The binder covered a largely nonpolar patch on a bacterial glutaredoxin, formed by helices and adjoining loops and edged with charged side chains.

The target's sequence was: MKIQIYTTQICPFCTAAKQLLSSKALPFDEIKVDNNPNLRAEMERLSGQYTVPQIWVSGSHVGGYTDLVECDRSGRLDAMLDD

The starting design, a 66-residue minibinder, was: SSIEGMTWDEIAELVPDDKKDEYEEHKDTYQKTKKILGESEVKEVEKLLIPFFEEMIEAAQARANS

Predicted complex (target, then binder):
Amino acid sequence: MKIQIYTTQICPFCTAAKQLLSSKALPFDEIKVDNNPNLRAEMERLSGQYTVPQIWVSGSHVGGYTDLVECDRSGRLDAMLDD
Amino acid sequence: SSIEGMTWDEIAELVPDDKKDEYEEHKDTYQKTKKILGESEVKEVEKLLIPFFEEMIEAAQARANS
Repeated sequence: MKIQIYTTQICPFCTAAKQLLSSKALPFDEIKVDNNPNLRAEMERLSGQYTVPQIWVSGSHVGGYTDLVECDRSGRLDAMLDD
Repeated sequence: SSIEGMTWDEIAELVPDDKKDEYEEHKDTYQKTKKILGESEVKEVEKLLIPFFEEMIEAAQARANS
């Protein structure tokens, strides 16, 4: 998938991010970091952040839920997916 | 008990101390996102946040009563 999202099981904004992606019919790989310190550390290394969600589109880090919303509103999300 | 209609300050009073950082993070994200969402989208986010905080508060109350 061109989109990856790091999540936990109980995470309102993770759910909101997935709903945004699904509403646009965009497939994604979900990476659950619950009780997985190695995956959490990898997310932090790649994003510079320890919070979920964290989203990548076509290999580029977009950020968390607010960043995904801004990316979509600006048209950048669609542009990144066309590449 | 229902927290629907409560202010963020009122919710904060019910949040257990060990969950305060999580509360502040969600509040901050909500307030930032609210500035860029339409009214219907904000309501969808609220539908996710309300039960999340209700469960957090209810679990803390259950521990205090046991």

All structures and effects described here were predicted by computation, and none was checked by experiment.

From the binder's helix 2, H26 lay against target P12 and F13, T29 against F13, and E25 against target T51. Farther along, binder T33 met target Y65 and T66, and binder I36 reached target V69, E70 and R73. Helix 3 laid V45, L48, L49 and F52 across the target's I10, P12, F13, T15, A16 and Y65. Each variant was made from, and compared with, the working design, meaning the best one so far.

H26L+T29S was predicted to impair binding severely. Both original side chains had rested on target F13, and the variant could not be placed reliably on the target. Losing the histidine ring and the threonine methyl may have removed support for that phenyl ring.

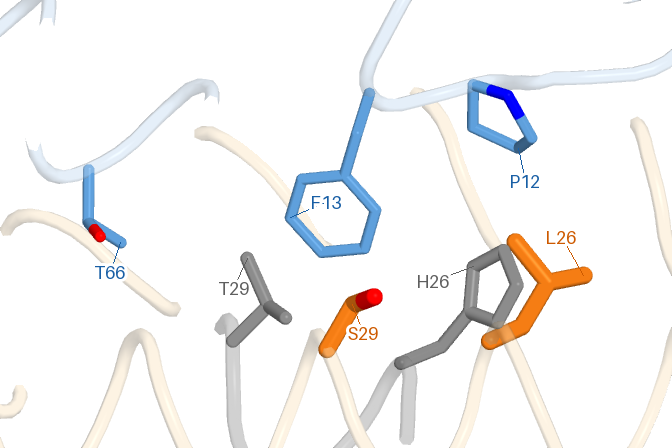
Binder mutations H26L+T29S near target P12, F13 and T66, with old side chains in gray, new ones in orange and target residues in blue. Here and below, any dashes link polar atoms that lie close in one sampled model; a bond that most other predictions lack is treated as absent in the text.

For E25K+L48I+F52Y, the predicted effect was strongly negative. Binder K25 gave up the contact with target T51, and binder V45 lost target F13. I48 kept leucine's partners and added target Q19, while Y52 stayed on target I10 and P12. The β-branched isoleucine may have shifted helix 3, but its effect was not isolated.

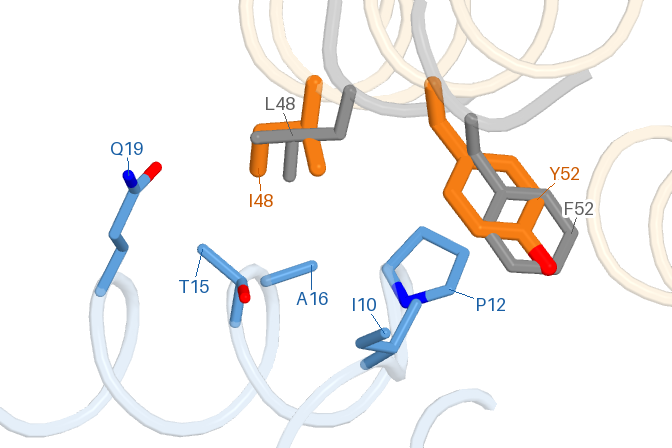
L48I+F52Y beside target I10, P12, T15, A16 and Q19.

Y30F+P51D was expected to help, and it became the working design. Residue 30 only grazed target F13, with or without its hydroxyl, and residue 51 had no lasting target contact in either form. Binder T33 gained packing against target T66, while binder E25 lost its packing against target T51. These small shifts did not clearly explain the gain.

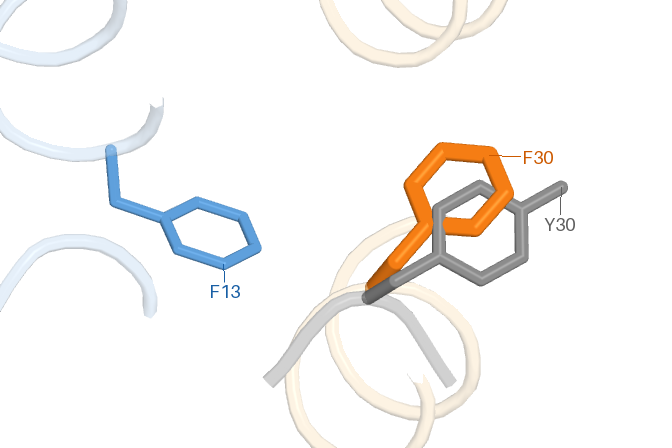
Y30F beside target F13.

I3V+F52Y+E55N was predicted to improve binding, and all three mutations were carried forward. Positions 3 and 55 stayed clear of the target, and binder V45 lost target F13. Tyrosine covered target I10 and P12 as phenylalanine had, keeping a flat ring against nonpolar side chains. It was evidently tolerated, but the contacts did not reveal which mutation helped.

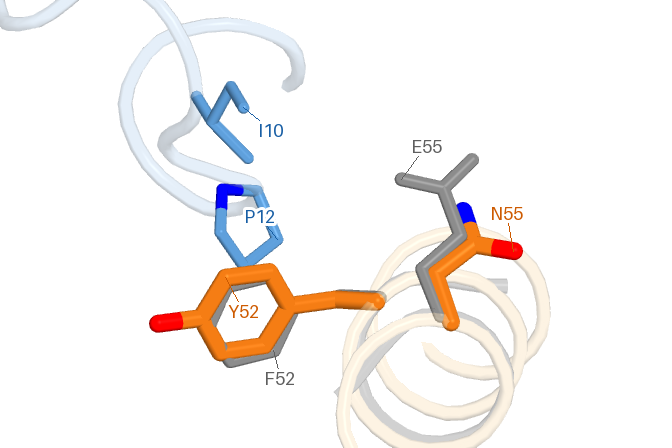
F52Y+E55N with target I10 and P12.

The H26I+T29R variant was expected to be a much weaker binder. R29 still touched target F13 and added a hydrogen bond to the backbone of target V52, but I26 lost histidine's contact with F13. As with H26L, an aliphatic side chain may have been a poor substitute for the ring, although position 29 changed both times.

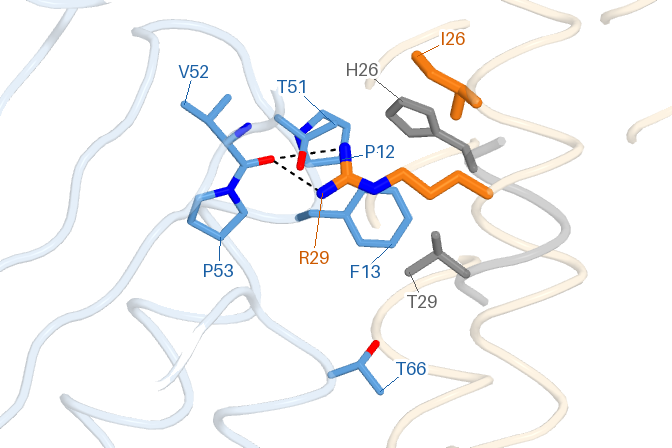
H26I+T29R among target P12, F13, T51, V52, P53 and T66.

I36M+Y52E had a large negative predicted effect. Binder I36 had lain against target V69 and E70, and Y52 against target I10 and P12, but the variant yielded no dependable arrangement. Placing a carboxylate over two nonpolar residues was a plausible cause, though methionine may have contributed.

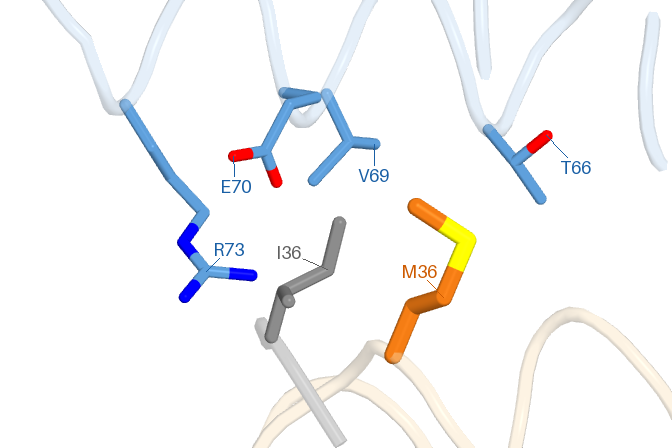
I36M near target T66, V69, E70 and R73.

For I36L+S40N the predicted effect was positive, and both mutations entered the working design. Like isoleucine, L36 leaned on target V69 and E70 and made a backbone hydrogen bond with target R73. Residue 40 remained outside the interface. Leucine's greater preference for helices might have mattered, but the unchanged contacts left the cause open.

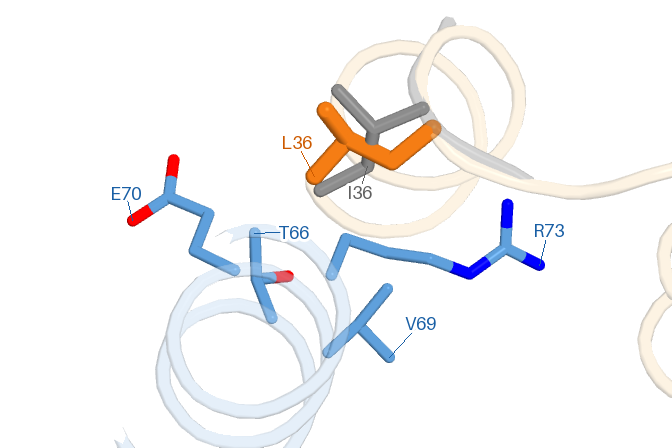
I36L near target T66, V69, E70 and R73.

L37M+Y52M was expected to hurt considerably. In the binder's loop, L37 had rested on target V69, whereas M37 merely brushed target Y65. M52 still reached target I10 and P12, but binder V45 lost target Y65 and binder L48 lost target A16. Flexible methionines apparently preserved nonpolar character without preserving the fit.

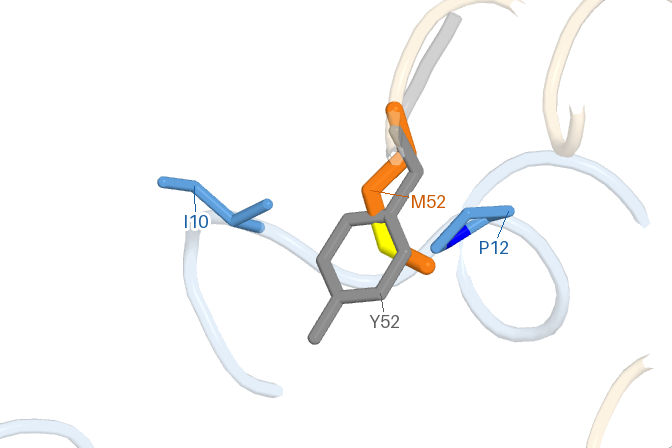
Y52M beside target I10 and P12.

With L36T+L48I, predicted binding fell sharply. T36 retained leucine's contacts and added packing against target R73, and I48 still met target P12, T15 and A16. The only loss was between binder V45 and target Y65, which explained little of so large an effect. Two β-branched residues may have suited the helices less well than the leucines did.

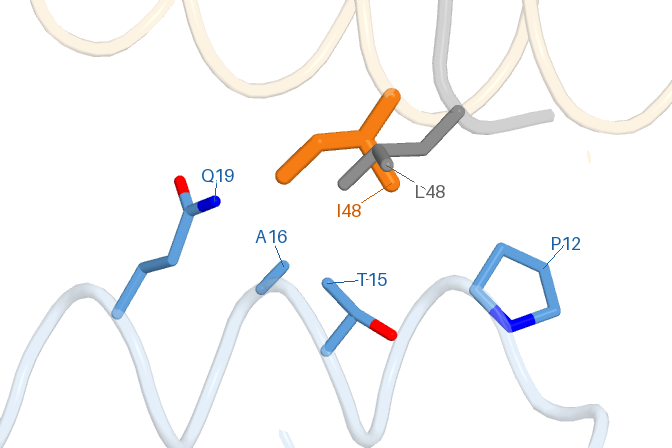
L48I with target P12, T15, A16 and Q19.

E25G+Y52A was predicted to impair binding greatly. Alanine reached target P12 but no longer I10, which suggested that position 52 needed bulk to span both. Glycine removed a faint contact with target Y50 and may have loosened helix 2, where binder T33 lost its packing against target T66.

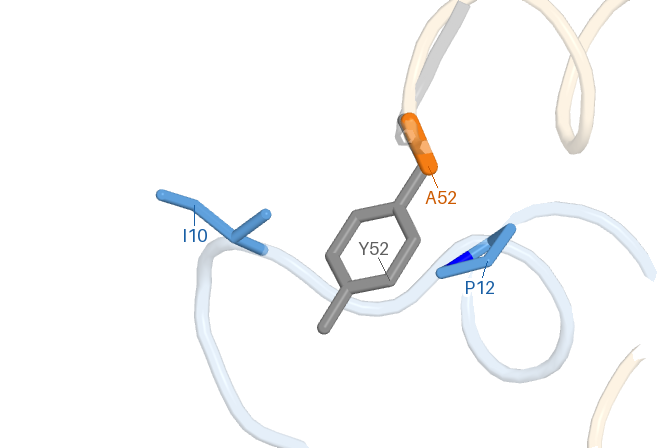
Y52A beside target I10 and P12.

The predicted effect of T33S+L49E was strongly negative. Binder T33 had touched target Y65, T66 and V69 and hydrogen-bonded to T66, whereas serine met only target F13. E49 kept target P12 but lost F13, consistent with a charge fitting poorly on a nonpolar surface. The interface also rearranged, with binder H26 moving from F13 to P12 and binder L36 from V69 and E70 to T66.

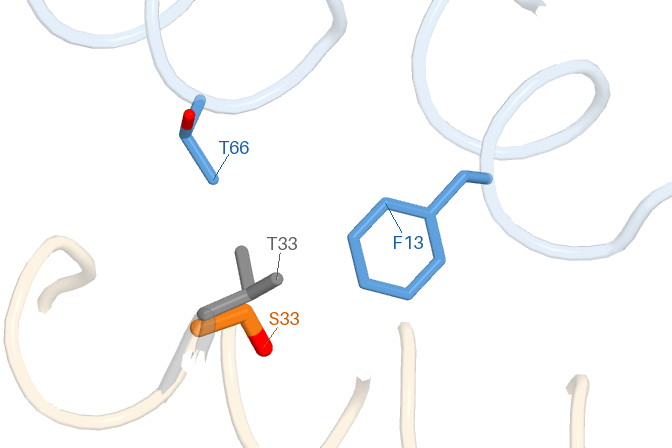
T33S near target F13 and T66, with the old binder laid onto the new pose.

V45A+L48F+Y52E was expected to give a far weaker binder. The original residues had covered target Y65, I10, P12, T15 and A16, and no trustworthy placement emerged without them. Shrinking one side chain, enlarging another and charging a third probably spoiled the nonpolar face of helix 3.

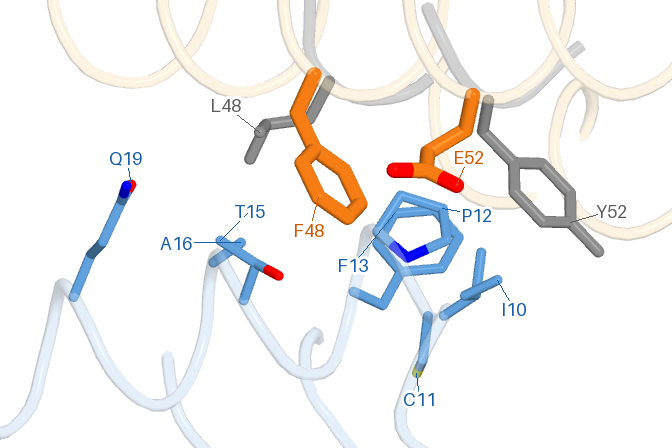
L48F+Y52E near target I10, P12, F13, T15, A16 and Q19, with the variant laid onto the earlier design's pose.

L36D+L37A was predicted to impair binding. D36 formed a salt bridge with target R73 but sat close to the like charge of target E70, and A37 scarcely reached target V69. Binder T33 lost its contacts with target T66 and V69. New contacts, from binder E41 to target Y65 and binder V45 to target F13, apparently did not repay the lost packing.

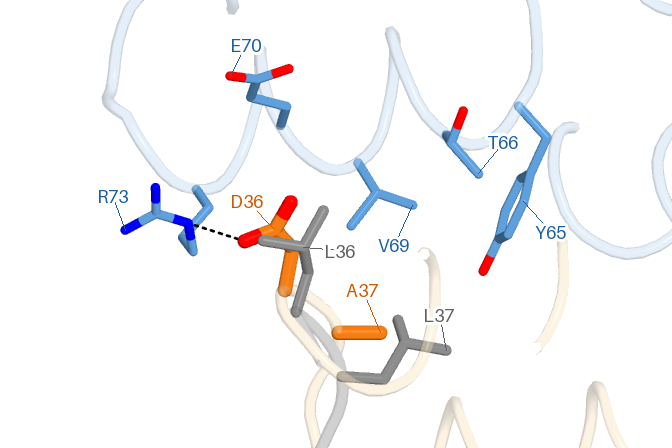
L36D+L37A among target Y65, T66, V69, E70 and R73.

L36T+L37M was expected to hurt badly. T36 only skimmed target V69 and R73, and residue 37 moved from V69 to target Y65. That tyrosine gained a hydrogen bond with binder E41 but lost binder V45. The two leucines seemed better shaped to enclose V69.

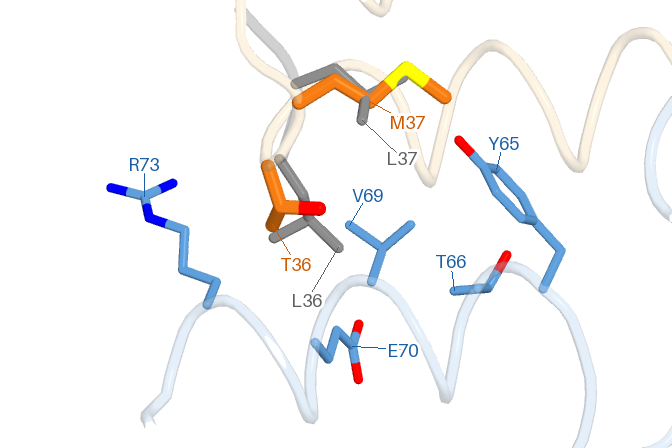
L36T+L37M among target Y65, T66, V69, E70 and R73.

For E44R+Y52K, the predicted effect was large and negative, and the binder's position became uncertain. Binder E44 had hardly touched target Q19, so suspicion fell more on exchanging the ring over target I10 and P12 for a charged lysine. The two mutations were not tried separately.

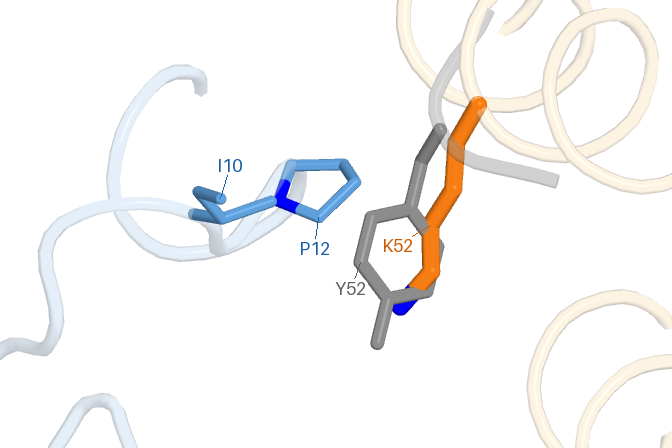
Y52K beside target I10 and P12.

The L37P+E41F+L48F variant was expected to bind much more weakly, and no reliable complex was obtained. Binder L37 had contacted target V69, E41 had formed a salt bridge with target R73, and L48 had fitted against target P12, T15 and A16. A constrained loop, a missing charge or an oversized ring could each have been responsible.

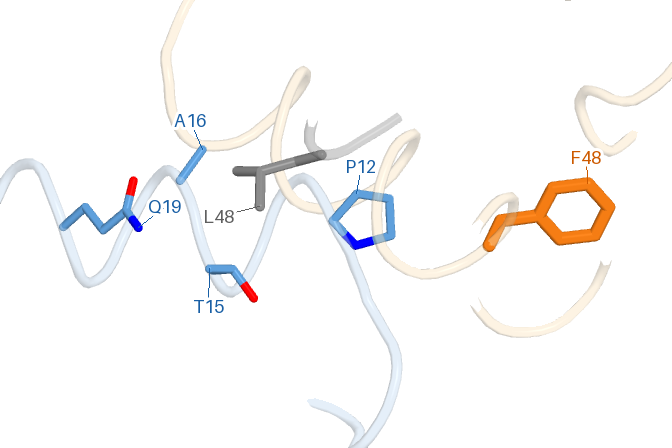
L48F near target P12, T15, A16 and Q19, with the variant laid onto the earlier design's pose.

The best design overall carried I3V+Y30F+I36L+S40N+P51D+F52Y+E55N. It was predicted to bind far better than the starting design, and its interface was modelled with confidence.

Its sequence was: SSVEGMTWDEIAELVPDDKKDEYEEHKDTFQKTKKLLGENEVKEVEKLLIDYFENMIEAAQARANS

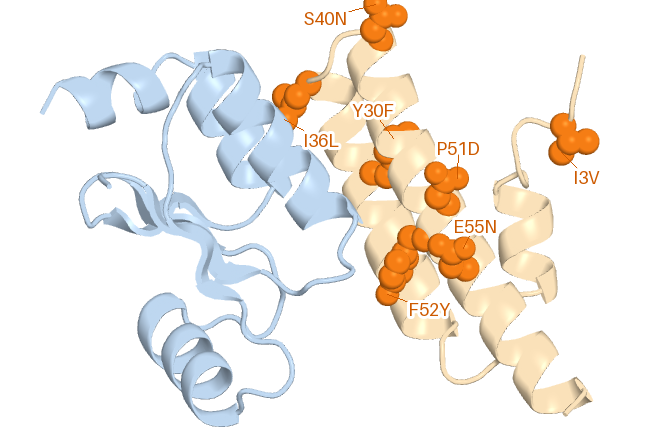
The final complex, with the target in pale blue, the binder in pale orange and side chains that differ from the start as orange spheres.

The predictions favored a binder that covered two neighboring areas with closely fitting, mostly uncharged side chains. In the first, binder H26, T29 and L49 surrounded target F13, binder L48 lay across target P12, T15 and A16, and an aromatic ring at binder position 52, phenylalanine or tyrosine, spanned target I10 and P12. In the second, binder T33 combined packing with a hydrogen bond to target T66, leucines at binder positions 36 and 37 covered target V69, and binder E41 paired with target R73 at the edge.

The predictions disfavored variants with a charge at binder position 36, 49 or 52, a small or flexible residue at 52, isoleucine or phenylalanine at 48, threonine at 36, or replacements at 26, 29, 33 or 37. Because mutations always came in groups, these preferences remained inferences. The predicted gains all came from conservative substitutions at or near the interface, made together with mutations outside it.